# Designing a minibinder for an EVE domain-containing protein

The target is an EVE domain-containing protein from Pseudomonadota.

Target sequence: MSNSYSVVFKPSTWREFKAMPSKALGFRLTLETSLKNVEIGDVLICYLAERMTWCGVLKVSSKPYKSPEHIYAKKHGLPVIVEVEPICILDEEAEVPVKTKELWDSLERFRNADHRVNGWAVNVGLIRSLRKLSNKDAQVLQSFLLGASERL

Starting binder sequence: SMSEEEIDKLLDKAEEILKTMSPKEFLKKAKEDEKYRKMALAIAKRFLDTDPSKFMKKVIQKVLDTLDLGEDRKMLEEGLKEVQ

This is the structural model for those sequences.
């Protein structure tokens, strides 16, 4: 049974990911321990900081590896590479706001968090890179994102 | 120094607190309480280590501006320069 994780992008790294095109992610070396748990076939659910949207669903297609010559390493300081196959990539207009009430209310992770909660609470833990999602939350997120993808 | 596991536990605790406590009050407690200071430090370190967004960089700077971090200050200051 595959695991699912949230992963966090900033706008520049999301643009780079889409331009390469959508085949690999980079991570900082300090996440090496967390990345050891990631297996081929696992699902990554992409969150875009600053716009505060869910923006994609990816399937892991390689084990993590260090590549200091990769453009992610040279340009962004992200030398740990994971190859992926996109399940969906949402255009900006189709991105699902994190505070979409139906979605927010359906997630176990957000239990007891008012959607007006401050941005520190969101970024500290509610949506944290390489944090494992419950199977229920992963299914809810995938359903919303695939639904958004299909409406375009 | 703190392990990834210790940082994750501190972040889980900080998450629960921040659901109902403002960042201003959180930092005020961190000036007076070692547990809150460790949580604030863990937040700053994790944000630094995960390719911080513009918001996360502001949080790191706020922690630096607000708390007495002793030996950890230099590490955070140097790290913040590298990601700017």
């Amino acid at each position: 049974m595959s695991n699912s994780y949230s992963v966090v992008f900033k706008p520049s790294t999301w643009r780079e990911f889409k331009a390469m095109p959508s085949k690999a992610l980079g991570f900082r070396l300090t996440l090496e321990t967390s990345l050891k748990n990631v297996e081929i076939g696992d699902v990554l659910i992409c969150y875009l900081a600053e716009r505060m949207t869910w923006c994609g669903v990816l399937k892991v297609s390689s084990k993590p590896y260090k590549s200091p010559e990769h453009i992610y390493a040279k340009k962004h300081g992200l030398p740990v590479i994971v190859e992926v196959e996109p399940i969906c990539i949402l255009d900006e207009e189709a991105e699902v706001p994190v505070k979409t009430k139906e979605l927010w209310d359906s997630l176990e992770r957000f239990r007891n968090a008012d959607h007006r909660v401050n941005g520190w609470a969101v970024n500290v833990g509610l949506i944290r890179s390489l944090r494992k999602l419950s199977n229920k939350d992963a299914q809810v997120l995938q359903s919303f994102l695939l639904g958004a993808s299909e409406r375009l | 120094s703190m392990s990834e596991e210790e940082i994750d536990k501190l972040l889980d605790k900080a998450e629960e607190i921040l659901k109902t406590m403002s960042p201003k009050e959180f930092l005020k407690k961190a000036k007076e309480d070692e547990k809150y200071r460790k949580m604030a430090l863990a937040i700053a370190k994790r944000f630094l280590d995960t390719d911080p967004s513009k918001f996360m960089k502001k949080v790191i700077q706020k922690v630096l501006d607000t708390l007495d971090l002793g030996e950890d200050r230099k590490m955070l200051e140097e790290g913040l320069k590298e990601v700017q």

All structures and binding outcomes here are computer predictions, not measurements.

## 1. Arg46 to Ala

Changing Arg46 to Ala in the binder's third helix gives higher predicted affinity than the starting design. Arg46 sits close to the target's Arg128, whereas alanine only grazes it, so the gain probably comes from relieving repulsion between positive charges. This design becomes the current lead.

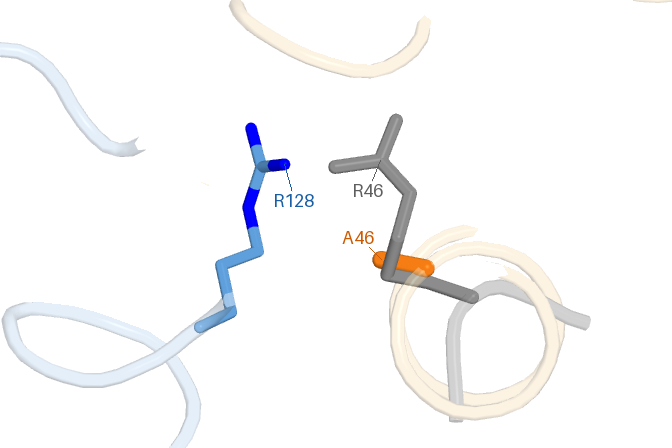
Arg46 to Ala beside the target's Arg128, with the old side chain gray, the new one orange and target residues blue. These views use one predicted model apiece and draw its polar contacts as dashes; the discussion ignores those that don't recur across predictions.

## 2. Phe47 to Gln and Glu82 to Gln

This design is expected to be a weaker binder than the current lead, and is dropped. In helix 3, Phe47 rests against the target's Asn123 and Val124, while the polar glutamine meets Ile127 instead. In helix 5, neutralizing Glu82 removes a salt bridge to the target's Arg28. Either change could be responsible.

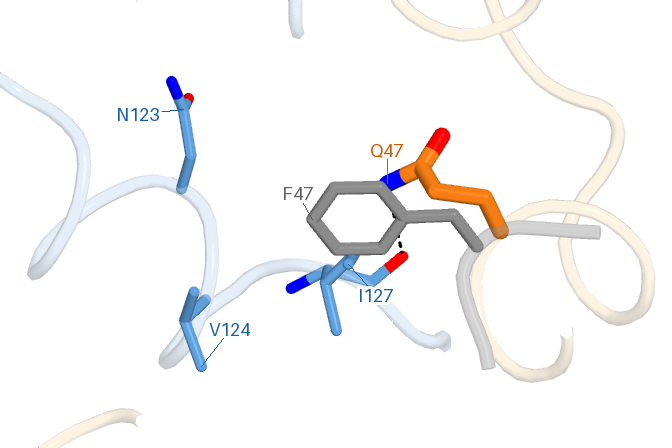
Phe47 to Gln, with the target's Asn123, Val124 and Ile127.

## 3. Phe47 to Ile and Asp51 to Phe

Predicted binding is greatly reduced, and the current lead stays. Ile47 also trades the target's Asn123 and Val124 for Ile127. Asp51, in the loop after helix 3, forms a salt bridge with the target's Lys10. Phenylalanine keeps the neighboring contacts and adds one to the target's His76, but cannot supply that charge, a plausible part of the loss.

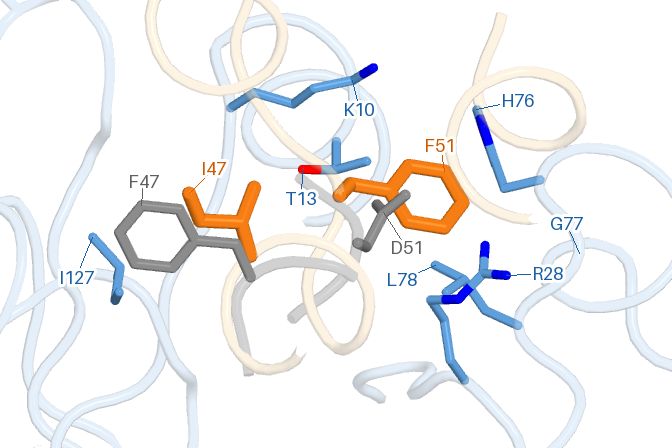
Asp51 to Phe and Phe47 to Ile, with target residues including Lys10, His76 and Ile127.

## 4. Pro23 to Lys and Thr50 to Ser

Together these substitutions are computed to be favorable, and both enter the current lead. In helix 2, Lys23 keeps proline's contact with the target's Trp120 but leaves Asn118. In the loop, Ser50 retains threonine's hydrogen bond to the target backbone at Ser129 and adds another at Ile127. The smaller side chain may fit better there, though its effect is not isolated.

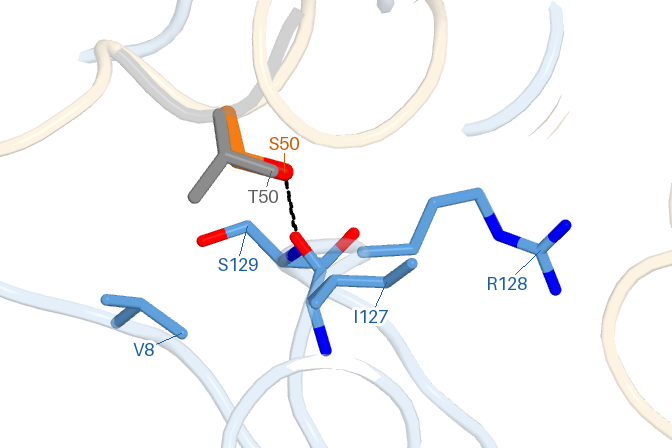
Thr50 to Ser, with the target's Val8, Ile127, Arg128 and Ser129.

## 5. Ile43 to Trp and Asp51 to Leu

Predicted affinity is much lower, so neither is kept. In helix 3, Trp43 preserves isoleucine's contact with the target's Val124 and also reaches Trp120. Leu51 lies against the target's Phe9, Thr13 and Leu78, but the Lys10 salt bridge is gone. The new nonpolar contacts may not repay that loss, or the tryptophan may be too bulky.

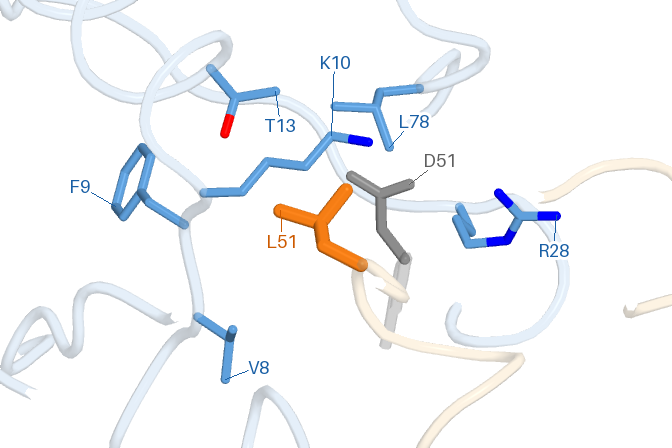
Asp51 to Leu, with target residues including Phe9, Lys10, Thr13 and Leu78.

## 6. Asp12 to Tyr and Asp51 to Trp

By the model, this design is far less likely to bind, and it is set aside. In helix 1, Tyr12 scarcely reaches the target's Arg131, Asp12's salt-bridge partner. Trp51 touches the target's Lys10 without pairing with its charge, and the binder's Asp49 loses its hydrogen bond to the target's Thr30. Aromatic rings seem poor replacements for acids facing basic residues.

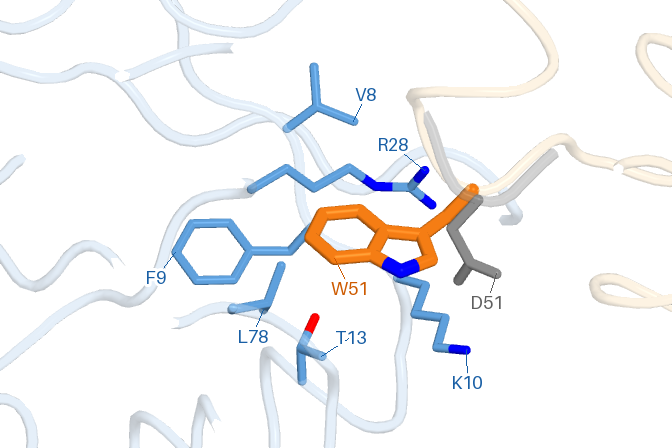
Asp51 to Trp near the target's Val8, Lys10 and Leu78, with the old binder superimposed on the new pose.

## 7. Leu18 to Met and Leu48 to Ala

This pair is computed to be strongly unfavorable and is not kept. Met18 in helix 1 still contacts the target's Trp120, and Ala48 in helix 3 retains its backbone hydrogen bond to the target's Arg28, so local contacts explain little. Elsewhere, the binder's Lys19 separates from the target's Arg109 and Phe110, and the Glu82 salt bridge breaks. The leucines may help position the helices.

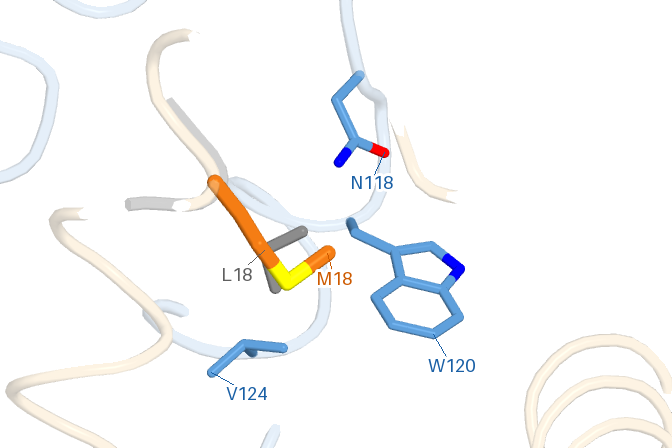
Leu18 to Met, with the target's Asn118, Trp120 and Val124.

## 8. Asp49 to Ala and Pro52 to Ser

Predicted binding is sharply reduced, leaving the current lead in place. Asp49, at the end of helix 3, hydrogen-bonds to the target's Thr30 and contacts Leu31; alanine hardly reaches either. Position 52 makes little contact with either side chain, but proline may stiffen the loop. The binder's Glu15 and Glu82 also lose salt bridges, suggesting a wider shift.

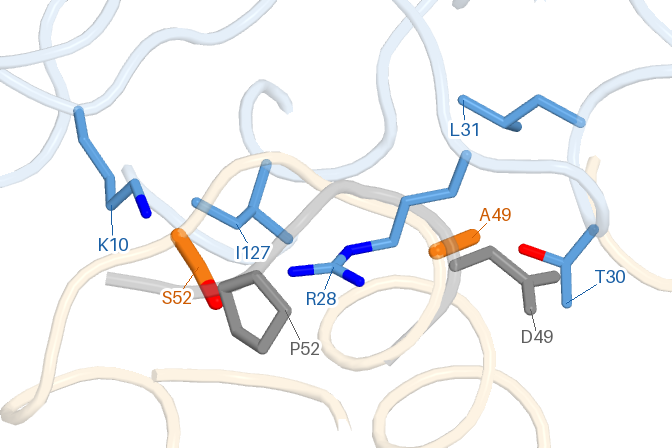
Asp49 to Ala and Pro52 to Ser, with target residues including Lys10, Thr30 and Leu31.

## 9. Leu18 to Ala and Glu82 to Val

A much weaker binder is expected, and the design is dropped. Ala18 still touches the target's Trp120 and now Val124, but offers less nonpolar surface than leucine. Val82 cannot form glutamate's salt bridge with the target's Arg28, and the binder's Val83 loses that arginine too. Both substitutions may contribute.

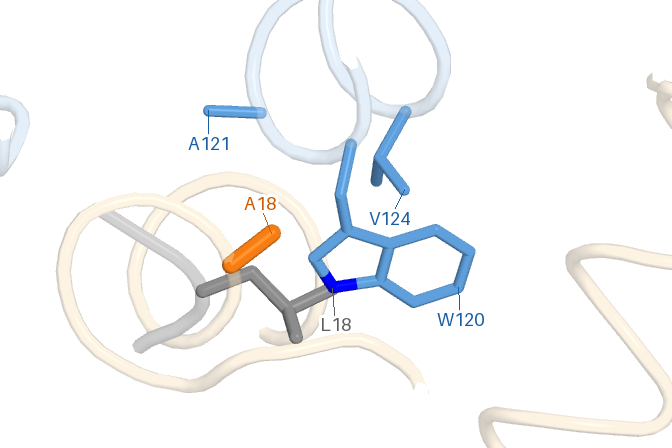
Leu18 to Ala, with the target's Trp120, Ala121 and Val124.

## 10. Lys19 to Tyr and Asp51 to Trp

Predicted affinity is far lower, and the current lead stands. In helix 1, Lys19 hydrogen-bonds to the target backbone at Arg109 and Arg111; tyrosine gives this up and lies against Ala113, Val117 and Ala121. Trp51 finds a hydrogen bond to the target backbone at Gly26 but again forfeits the Lys10 salt bridge, a loss shared by every substitution at 51 so far.

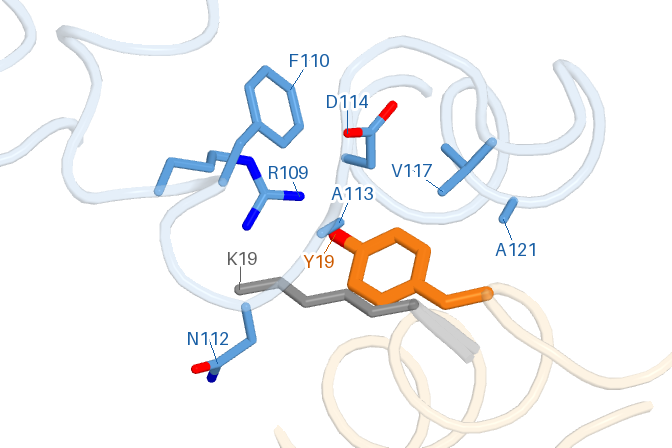
Lys19 to Tyr, with target residues including Arg109, Ala113, Val117 and Ala121.

## 11. Ser53 to Asp

Predicted binding is essentially unchanged, so the current lead keeps serine, which rests against the target's Glu50. Aspartate in this loop position contacts the target's Lys10 and Ala49 and hydrogen-bonds to the Glu50 backbone. It also brings negative charges together, and the binder's Lys54 loses its hydrogen bond to the target's Glu50. These effects may cancel.

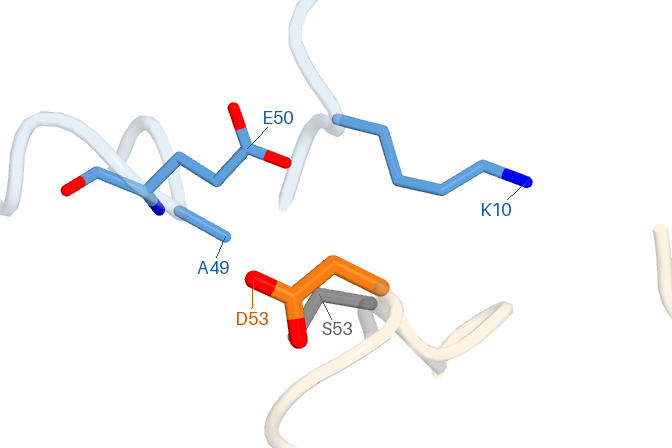
Ser53 to Asp, with the target's Lys10, Ala49 and Glu50.

## 12. Leu48 to Tyr and Phe55 to Thr

The model makes this design much less likely to bind, and neither substitution is retained. Tyr48 keeps the backbone hydrogen bond to the target's Arg28 and adds packing there. In helix 4, Thr55 exchanges phenylalanine's contacts with the target's Trp120 and Asn123 for hydrogen bonding to Glu50. The contacts leave the cause unclear, although both designs that replace Leu48 fare poorly.

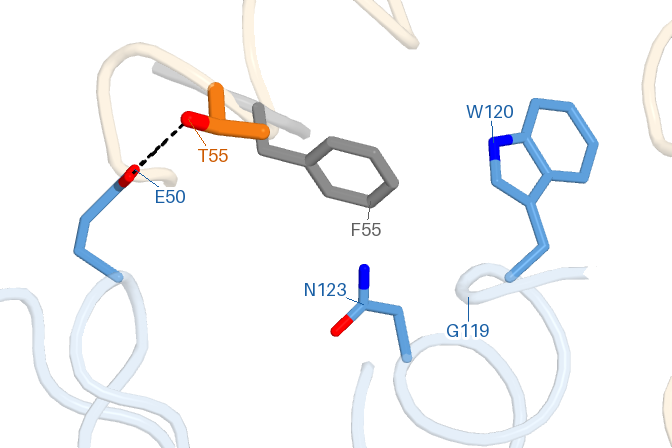
Phe55 to Thr, with the target's Glu50, Gly119, Trp120 and Asn123.

## 13. Val59 to Thr

Predicted affinity stays about the same, and valine is retained. Val59 in helix 4 touches the target's Trp120, whereas the similarly shaped but more polar threonine makes no lasting contact. This contact therefore seems to contribute little.

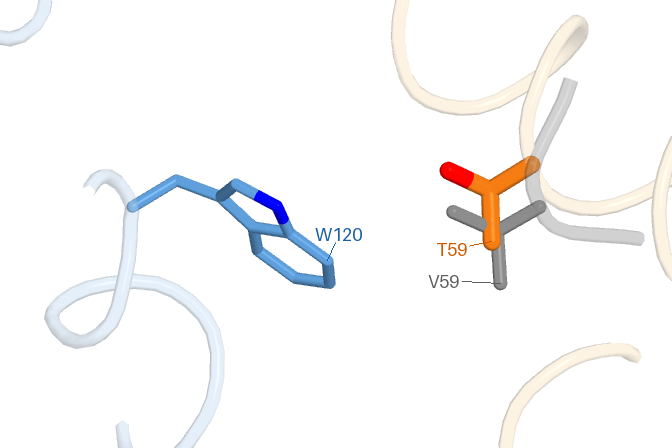
Val59 to Thr beside the target's Trp120.

## 14. Glu82 to Gln

On its own, this substitution is computed to be unfavorable, so Glu82 stays. Glutamine is similar in size but uncharged, and loses the salt bridge to the target's Arg28 without finding another partner. This suggests that the charge matters, and could explain design 2 without implicating position 47.

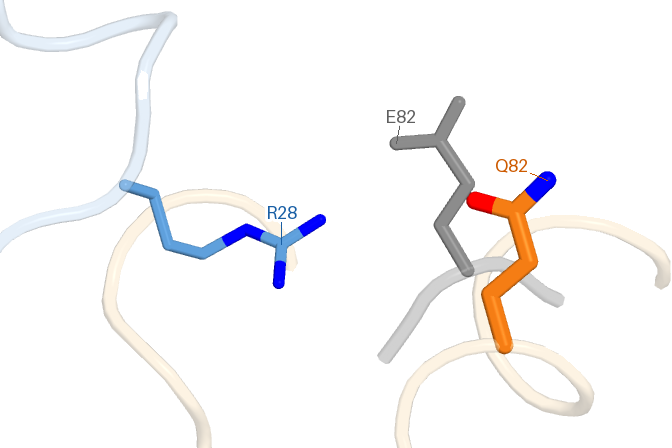
Glu82 to Gln beside the target's Arg28.

## 15. Glu15 to Met and Phe55 to Met

Predicted binding is improved, making this the current lead. In helix 1, Met15 gives up glutamate's salt bridges to the target's Arg109 and Arg131 but settles against Phe110, Ala121 and Gly125, a patch suited to a nonpolar chain. The binder's Asp12 and Asp8 form new bridges to those arginines, respectively, which may compensate.

Met55 has no stable target contact, and the binder's Lys19 loses its bonds to the target backbone at Arg109 and Arg111. Neither the Phe55 ring nor those bonds appear essential.

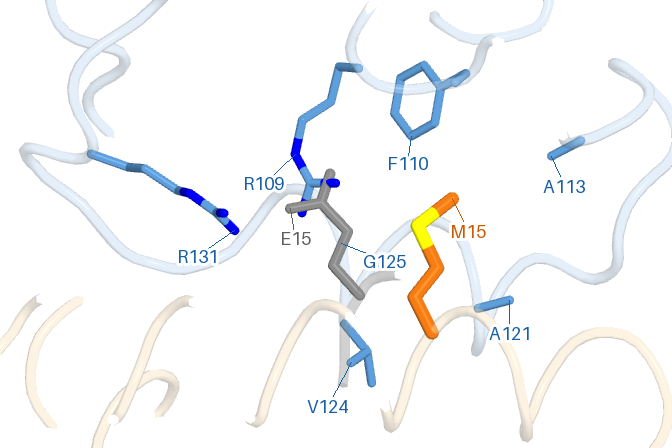
Glu15 to Met, with target residues including Arg109, Phe110, Ala121, Gly125 and Arg131.

## 16. Asp49 to Met and Asp51 to Asn

This design is expected to be a weaker binder and is discarded. Met49 touches the target's Thr30, Leu31 and Arg128, but loses aspartate's Thr30 hydrogen bond and the Arg28 salt bridge it makes in the current lead. Asn51 contacts only the target's Leu78, giving up the bonds to Lys10 and Thr13. Since asparagine resembles aspartate in shape, charge probably matters, though the two effects cannot be separated.

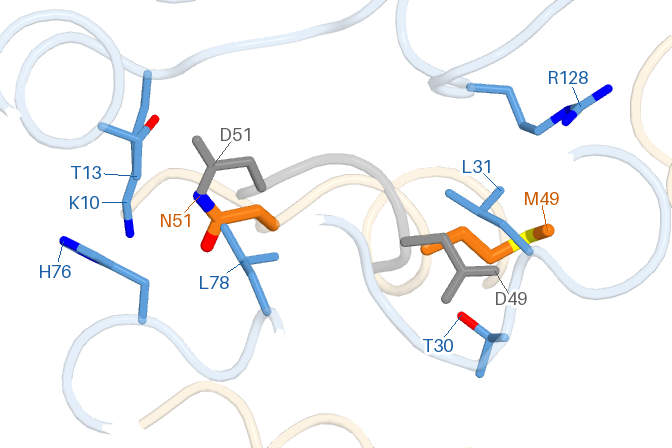
Asp51 to Asn and Asp49 to Met, with target residues including Lys10, Thr13, Thr30 and Leu78.

## 17. Phe47 to Met and Met55 to Arg

Predicted affinity is higher, and both substitutions are carried forward. In the current lead, Phe47 contacts the target's Trp120 and Ile127; methionine keeps only Trp120. Arg55 turns an unengaged position into a salt bridge with the target's Glu50. That pairing is a plausible source of the gain, although neither substitution is tested alone.

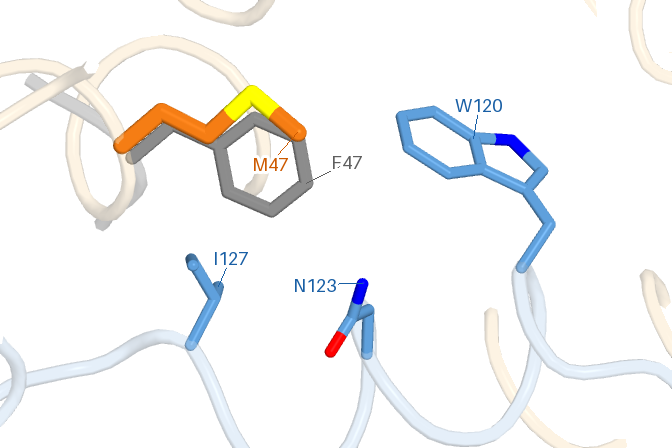
Phe47 to Met, with the target's Trp120, Asn123 and Ile127.

## What this target wants from a binder

Design 17 is the best overall, with a confidently modelled interface and far higher predicted affinity than the start. It carries Met15, Lys23, Ala46, Met47, Ser50 and Arg55.

Final binder sequence: SMSEEEIDKLLDKAMEILKTMSKKEFLKKAKEDEKYRKMALAIAKAMLDSDPSKRMKKVIQKVLDTLDLGEDRKMLEEGLKEVQ

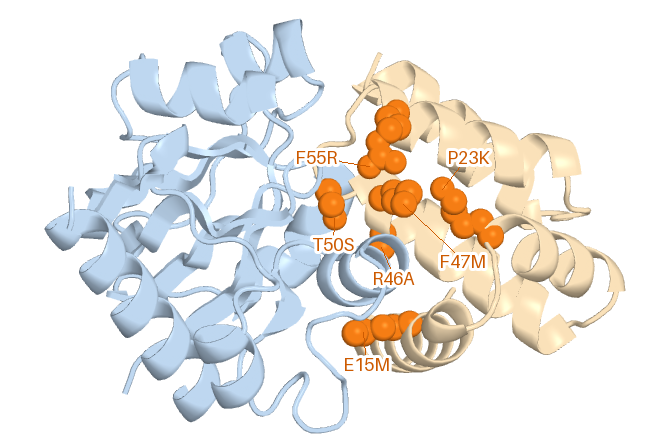
The final complex, with the target pale blue, the binder pale orange and side chains that differ from the start as orange spheres.

The predictions favor acids opposite the target's basic residues: binder Asp51 at target Lys10, Asp49 and Glu82 at Arg28, and Asp8 and Asp12 around Arg109, Arg128 and Arg131. Opposite the target's acidic Glu50, they favor a design with Arg55.

They also favor medium-sized nonpolar side chains at binder positions 15, 18, 43 and 47, covering the target's Phe110, Trp120, Ala121 and Val124. Small residues suit binder positions 46 and 50: alanine beside the target's Arg128, and serine bonding to its backbone at Ile127 and Ser129.

The predictions argue against a positive charge at binder position 46, neutralizing Glu82, or replacing Asp49, Asp51, Leu18 or Leu48. Only the evidence at 46 and 82 comes from single substitutions, but every design that replaces Asp51 has lower predicted affinity, even when it gains new contacts.